User: The target is a bacterial cupin type-2 domain-containing protein: MPPSFGNLFAGLGCPVEGEVFEDLLRLGRLRIERILSSEYRDGELYDQSQDEWVCLLQGTARLWIDGETVRLEAGDYRFIPAHTPHRVLETSREPHCLWLAVHLHPEGGEEPVAPSE

The starting nanobody, numbered sequentially along its chain, is: EVQLVESGGGLVQPGGSLRLSCAASGFTIDSYAMAWFRQAPGKEREFVAESRDVYTKKYGASVVGRFTMSRDDSKNTVYLQMNSLRAEDTAVYYCAARDSRYSGAKYDYWGQGTLVTVSS

Co-folded model of the target and the binder:
Amino acid sequence: MPPSFGNLFAGLGCPVEGEVFEDLLRLGRLRIERILSSEYRDGELYDQSQDEWVCLLQGTARLWIDGETVRLEAGDYRFIPAHTPHRVLETSREPHCLWLAVHLHPEGGEEPVAPSE
Amino acid sequence: EVQLVESGGGLVQPGGSLRLSCAASGFTIDSYAMAWFRQAPGKEREFVAESRDVYTKKYGASVVGRFTMSRDDSKNTVYLQMNSLRAEDTAVYYCAARDSRYSGAKYDYWGQGTLVTVSS
Repeated sequence: MPPSFGNLFAGLGCPVEGEVFEDLLRLGRLRIERILSSEYRDGELYDQSQDEWVCLLQGTARLWIDGETVRLEAGDYRFIPAHTPHRVLETSREPHCLWLAVHLHPEGGEEPVAPSE
Repeated sequence: EVQLVESGGGLVQPGGSLRLSCAASGFTIDSYAMAWFRQAPGKEREFVAESRDVYTKKYGASVVGRFTMSRDDSKNTVYLQMNSLRAEDTAVYYCAARDSRYSGAKYDYWGQGTLVTVSS
């Protein structure tokens, strides 16, 4: 089993662009990851099959979630249900946004739904 | 040797549909974000879609709602279902792979591309 301890604020880099993802736990349907964001605006639209609970640990951000714009500060969290369209509108530079994301994946893993004809 | 091989391109009428495939060899795609890009003549390369894993996908603004990306890790293959095609979708479409841990990382592997022409 992977080590069971760590510090979410340790070993932070300085991302030039995009985001840095680090797996913290994979246990059955549960996946926990740490995300460090560069400063950016107008991110792409996400479409995902898992439920996501995400907490902003440092920085400030604006998200668009299913038609609603919300602003997050350190300590704020949001639940984003499966198949809920969302995108990052803005993330801070000083400090960069650090996120903790908890994903609950579909039972038995997500099978491709693309037609196979 | 690592390869990404696109297929499924061709000539299609506006409003039509086309499905692209990208078969990977020399590595397993399960730890990679897989993506589609396109480049029309005289234009810069444009992001189309990315599948970070089987669950999470992102789409460019110009294709959202019309294109659907999927992947089958057991076949080491990704797909792009293109619906409601328009003349502006005419381009060479490239498959690419990057480390799934870094959304800003350069794509390590690229295919040779497959041409899609949308013409009345």

Expert: Every structure and binding change here is a computational prediction, not a measurement.

User: What does Y55->H + T56->S do in the binder's CDR2?

Expert: It ranks lower and is dropped. Originally, Y55 makes a backbone hydrogen bond with target S49 and rests against H105, P106 and G109, while T56 touches target Y46 and hydrogen-bonds to Q50. The variant has no reliable pose. Both side chains shrink, which may loosen the fit, but their effects cannot be separated.

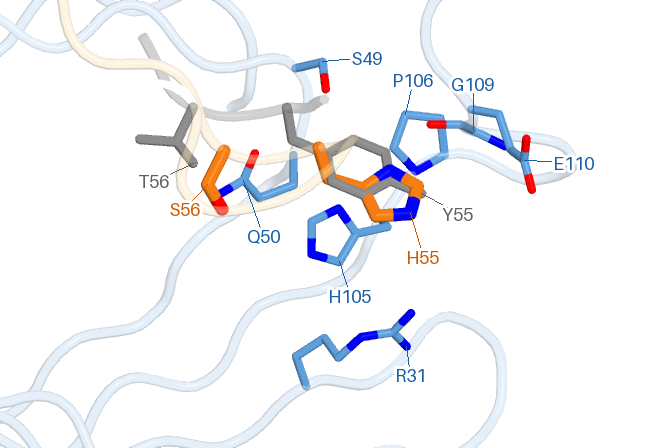
Y55->H + T56->S near target S49, Q50, H105 and P106, with old side chains gray, new ones orange and target residues blue. Here and below, any dashes link polar atoms that lie close in one sampled model; a bond that most other predictions lack is treated as absent in the text.

User: How about K57->Y + K58->V, further along CDR2?

Expert: The ranking is essentially unchanged, so the starting sequence remains the working design. Y57 keeps the backbone bond to target D47 and reaches P112. V58 still lies against target E44 and Y46 but loses lysine's salt bridge to E44. Binder Y55 adds a hydrogen bond to target S49, so gains and losses may cancel.

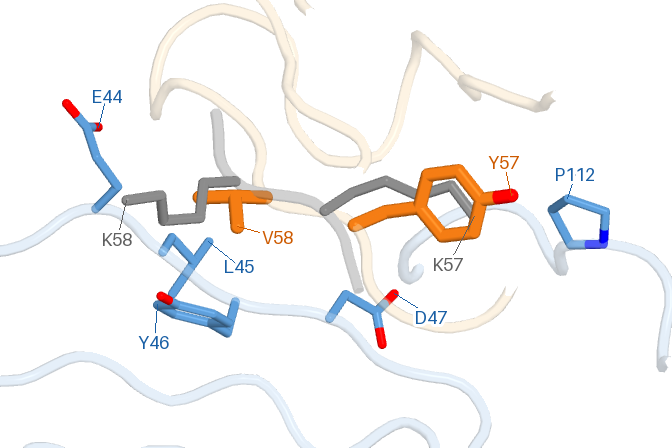
K57->Y + K58->V beside target E44, Y46, D47 and P112.

User: And Y55->L + S103->I?

Expert: This variant is predicted to bind worse and is set aside. S103, in CDR3, hydrogen-bonds to the backbone of target E19. Isoleucine has no polar side-chain group to offer there, and leucine lacks the flat ring Y55 lays against target H105 and P106. Either could matter, but the placement is too uncertain to tell.

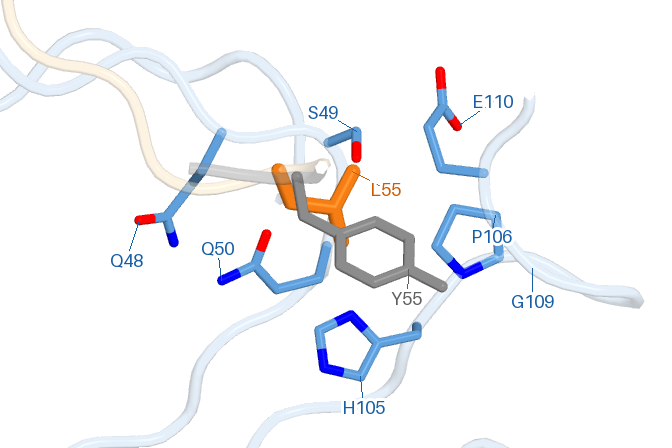
Y55->L overlaid on the working design's pose, near target S49, H105 and P106.

User: What happens with Y55->H + Y102->V?

Expert: It ranks about level and is not adopted. H55 keeps the backbone bond to target S49, touches H105, P106 and E110, and hydrogen-bonds to S49 and H105. In CDR3, V102 gives up tyrosine's contact with target V20 and only grazes E19. Histidine can evidently fit at 55, suggesting that its earlier setback involved T56->S.

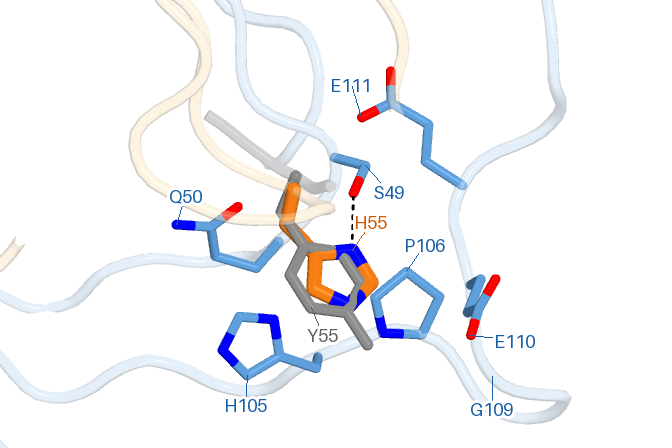
Y55->H among target S49, H105, P106 and E110.

User: What about K57->M + R101->V?

Expert: The pair ranks higher and becomes the working design. Position 57 keeps its backbone bond to target D47, and 101, in CDR3, keeps its own to target F21. Binder Y102 gains a hydrogen bond to the target's E17 backbone. Neither positive side chain had a salt bridge to lose, which may explain why uncharged replacements fit, though neither can be credited alone.

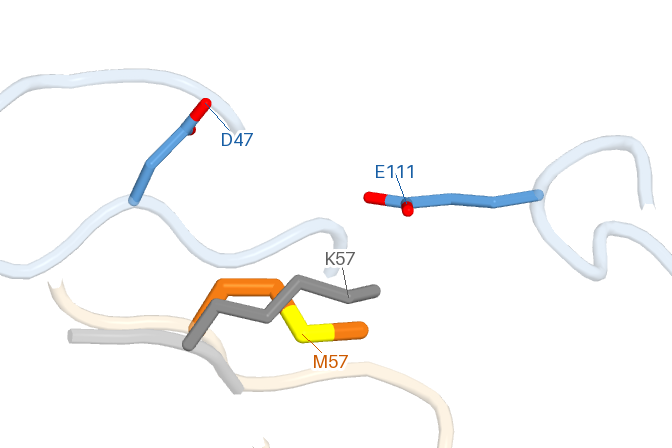
K57->M near target D47 and E111.

User: How does Y55->F + Y102->L fare?

Expert: It is predicted to bind much worse and is discarded. Both positions lose a hydroxyl, and 102 also loses its ring. Y102 was touching target V20 and bonding to the E17 backbone, while Y55 sat against target H105 and P106. Lost polar character may contribute, but no dependable structure shows it.

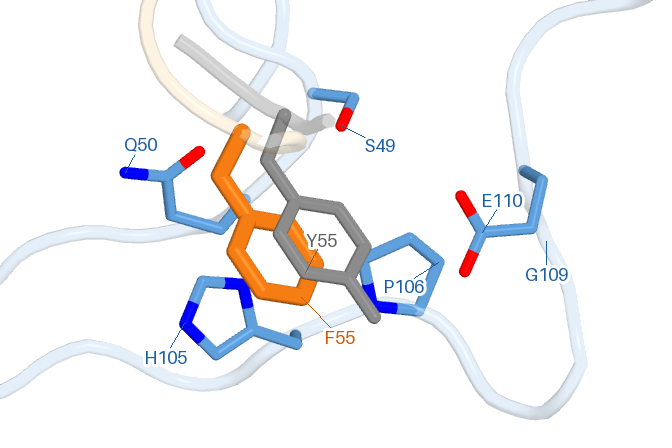
Y55->F superimposed on the working design's pose, by target S49, H105 and P106.

User: Suppose the mutations are T56->K + G104->E.

Expert: They are expected to hurt badly, so the working design stays. T56 nestles against target Y46 and Q48 and hydrogen-bonds to Q50, while G104 in CDR3 skims target E17, G18 and E19. The new pose is unresolved. Lysine may be too long for threonine's niche, and glutamate adds bulk and negative charge beside acidic residues.

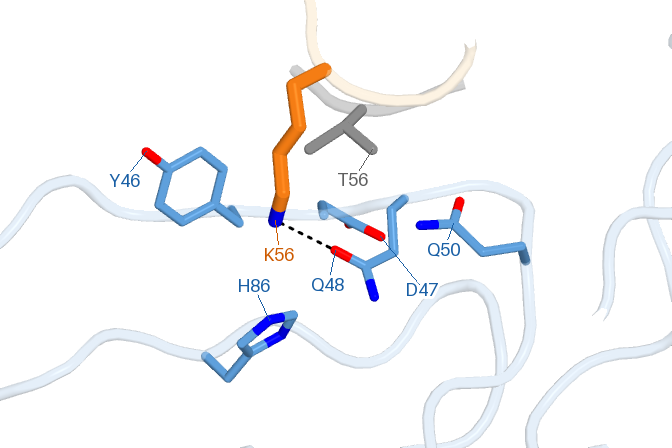
T56->K near target Y46, Q48 and Q50.

User: What is the effect of R52->S + Y55->D?

Expert: The variant ranks far lower and is not kept. R52, in CDR2, leans on target F21 and forms a salt bridge with E33, despite lying near the positive R31. Serine cannot replace that reach or charge, and aspartate removes the ring facing target H105 and P106. Both losses are plausible causes, though the binder cannot be placed reliably.

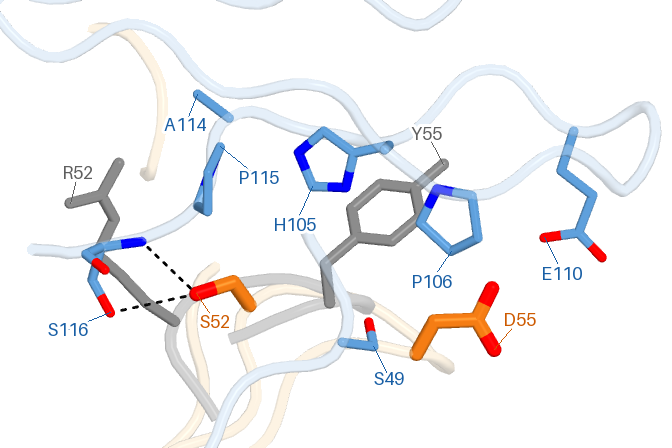
R52->S + Y55->D, with target S49, H105, P106 and E110.

User: And Y59->K + V101->F?

Expert: Predicted binding falls sharply, and neither is retained. Y59 in CDR2 pairs its backbone with target L45, as V101 does with target F21. Both new residues could in principle make those bonds, so the old contacts do not explain the drop, and no trustworthy new pose emerges.

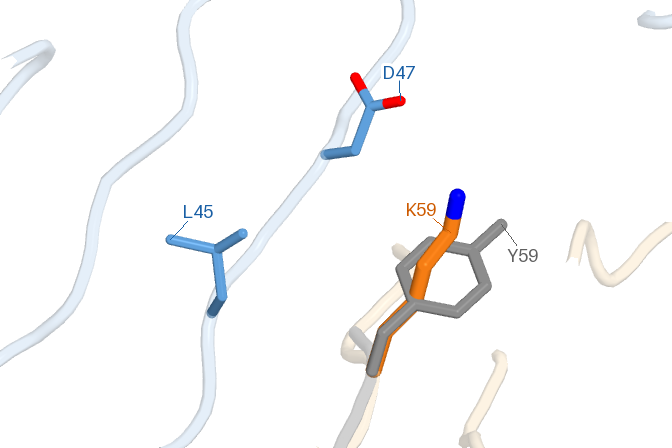
Y59->K placed on the working design's pose, beside target L45 and D47.

User: How does Y55->S + G104->Y compare?

Expert: It ranks far below the working design, which stands. The binder's position becomes uncertain. Serine is too small to cover target H105 and P106 as Y55 does, while tyrosine may crowd the target's E17 to E19 stretch, which glycine only brushes.

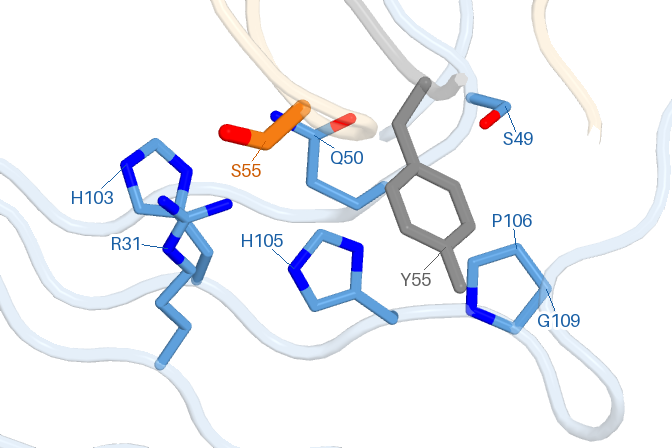
Y55->S near target S49, H105 and P106.

User: What does Y102->D + S103->E do in CDR3?

Expert: It is predicted to bind better and becomes the working design. D102 loses tyrosine's bond to target E17 and only brushes E19 and V20. E103 keeps the bonds to the target's E19 backbone, lies along G18, E19 and F21, and hydrogen-bonds to Y46. Binder V101 now touches target F21, and binder G104 pairs with the E17 backbone. Glutamate's reach may outweigh repulsion from target E19, although the two mutations are not tested separately.

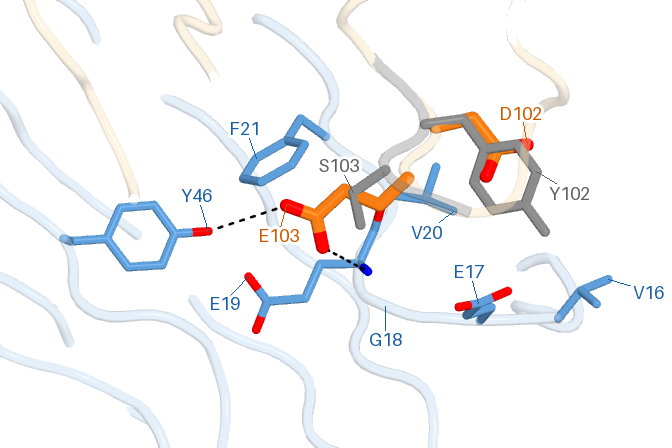
Y102->D + S103->E among target E17, G18, E19, V20, F21 and Y46.

User: What about Y59->F + S100->T?

Expert: This ranks lower and is left behind. F59 preserves the backbone bond to target L45, and T100 in CDR3, like serine, hardly reaches target F21. Binder V101 loses its packing against F21, perhaps because the added methyl next door shifts the loop. The missing hydroxyl at 59 could also contribute.

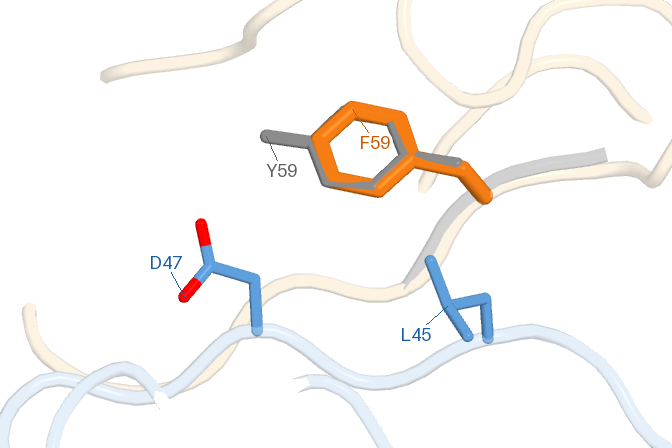
Y59->F beside target L45 and D47.

User: And Y55->T + Y59->P?

Expert: A large loss of binding is predicted, so the pair is dropped. Proline lacks a backbone NH and could disrupt the pairing of position 59 with target L45. Threonine also removes the ring against target H105 and P106. Both explanations are inferences, since the variant has no settled pose.

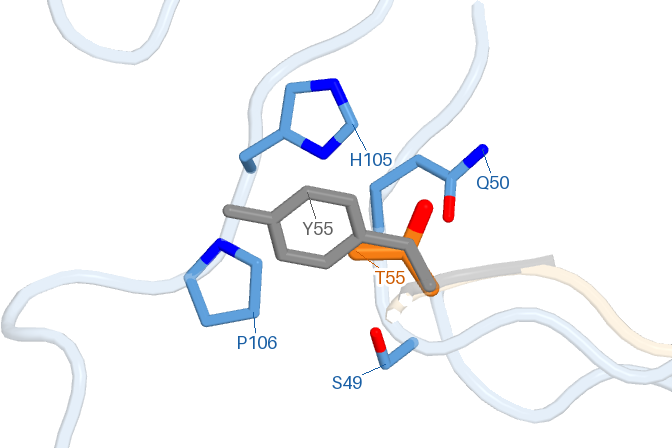
Y55->T overlaid on the working design's pose, near target S49, H105 and P106.

User: How does Y55->S + S100->D turn out?

Expert: It ranks much lower, with no credible placement, and is not adopted. S100 has only a faint contact with target F21, but aspartate adds charge to an already acidic CDR3. Serine at 55 has now accompanied a steep drop with different partners, which points toward the lost ring contact with target H105 and P106.

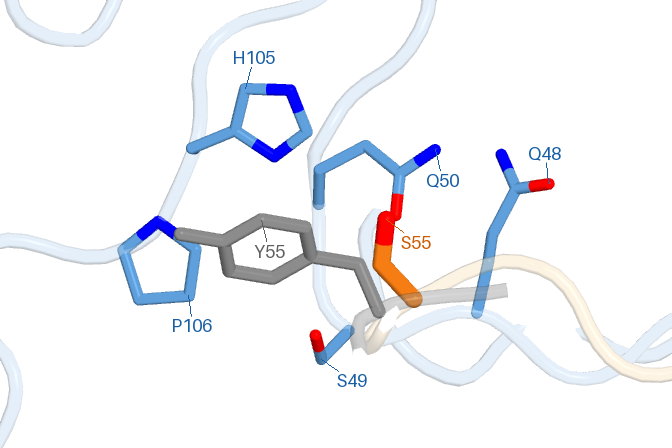
Y55->S set onto the working design's pose, by target S49, H105 and P106.

User: What happens with V101->I + G104->K?

Expert: These are expected to hurt greatly and are not carried forward. V101 touches target F21 and bonds to its backbone, while G104 pairs with the target's E17 backbone. Lysine might seem suited to that acidic neighborhood, but either larger side chain could disturb the loop. The predicted arrangement is too doubtful to say which.

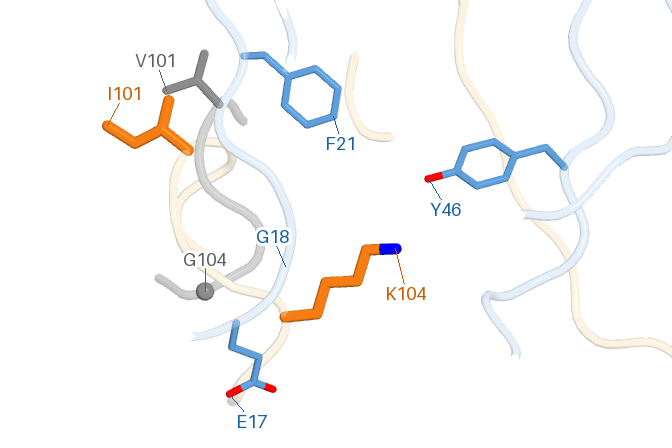
V101->I + G104->K near target E17, G18, F21 and Y46.

User: And D102->I + G104->H?

Expert: The variant ranks far lower, leaving the working design intact. I102, like aspartate, only grazes target E19 and V20. H104 touches target E17 but loses glycine's backbone bond, while binder A105 gains a bond to E17. Binder T56, V101 and E103 lose contacts with target Q48, F21 and Y46, respectively. This suggests a wider shift, possibly from replacing the flexible glycine.

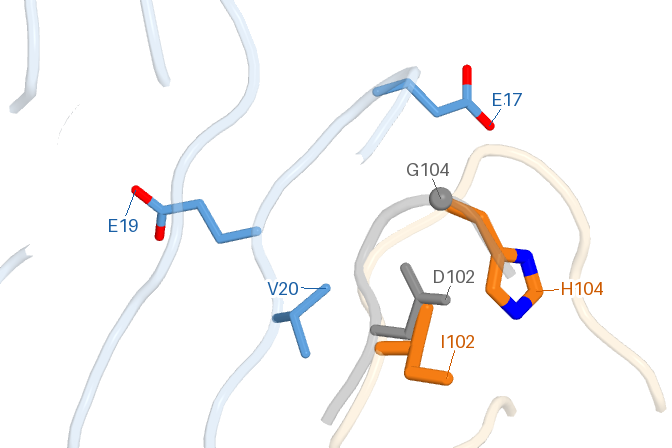
D102->I + G104->H alongside target E17, E19 and V20.

User: What does K58->Q + Y59->R do?

Expert: It is predicted to bind far worse and is discarded. Glutamine cannot make K58's salt bridge to target E44, and arginine replaces the ring beside the backbone bond to target L45. An earlier variant lost that bridge without a net penalty, so position 59 is suspect, but there is no reliable pose to confirm it.

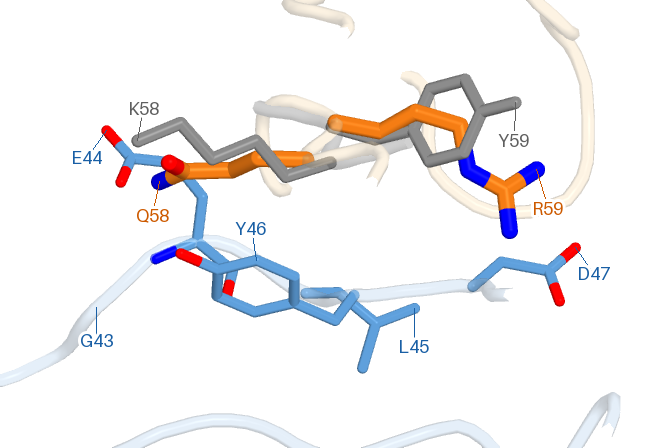
K58->Q + Y59->R laid over the working design's pose, along target E44, L45, Y46 and D47.

User: How about A33->S + V101->T?

Expert: It ranks higher and becomes the working design. Binder position 33, in CDR1, makes no consistent target contact before or after. T101 retains the backbone bond to target F21 but loses valine's packing there. Both mutations add a hydroxyl, yet the contacts do not explain the gain.

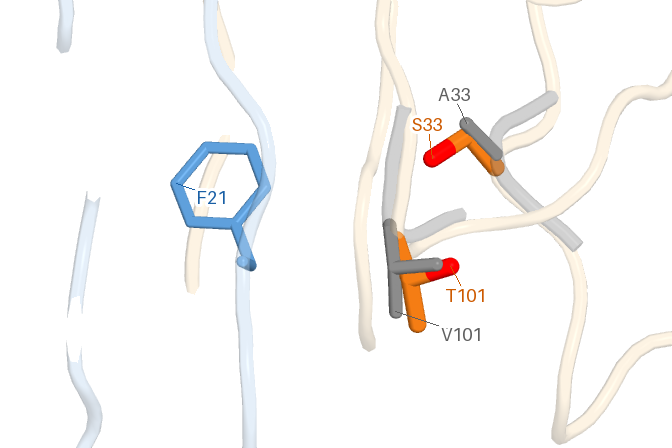
A33->S + V101->T, with target F21.

User: Which design is best overall?

Expert: That one, which ranks far above the start and has a confidently predicted interface. It carries A33->S + K57->M + R101->T + Y102->D + S103->E: EVQLVESGGGLVQPGGSLRLSCAASGFTIDSYSMAWFRQAPGKEREFVAESRDVYTMKYGASVVGRFTMSRDDSKNTVYLQMNSLRAEDTAVYYCAARDSTDEGAKYDYWGQGTLVTVSS

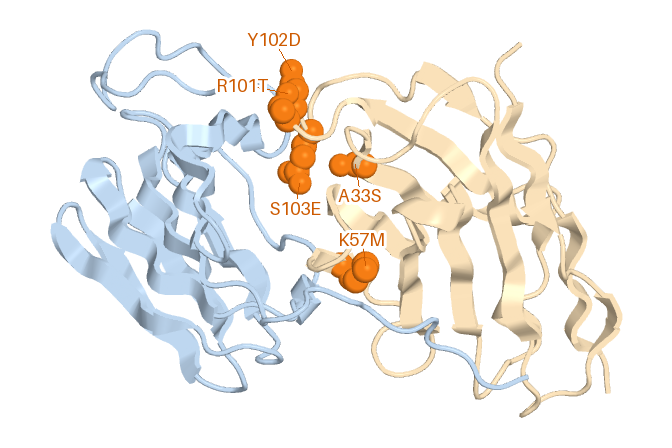
The whole final complex, with the target pale blue, the binder pale orange and side chains differing from the start as orange spheres.

User: What does this target want from a binder?

Expert: The predictions favor backbone pairing by two loops. In CDR2, positions 55, 57 and 59 bond to target S49, D47 and L45. In CDR3, 101 and 103 bond to target F21 and E19. Framework F47 and V64 add contacts with target E44 and L45, and framework R19 and Q81 touch target P115.

The favored CDR2 has R52 opposite target E33, D53 opposite R31, and K58 opposite E44, though that last bridge appears dispensable. Position 55 suits a ring with a polar group, tyrosine or histidine, against target H105 and P106. Threonine suits 56, reaching target Q50, methionine fits at 57, and tyrosine is preferred at 59. In CDR3, the predictions favor a modest uncharged residue at 101, aspartate at the lightly engaged 102, glutamate at 103 reaching target Y46, and glycine at 104.

They argue against small or aliphatic residues at 55, replacing T56 or Y59, and adding bulk at 104. Because every mutation comes paired with another, these preferences are inferred from patterns across variants.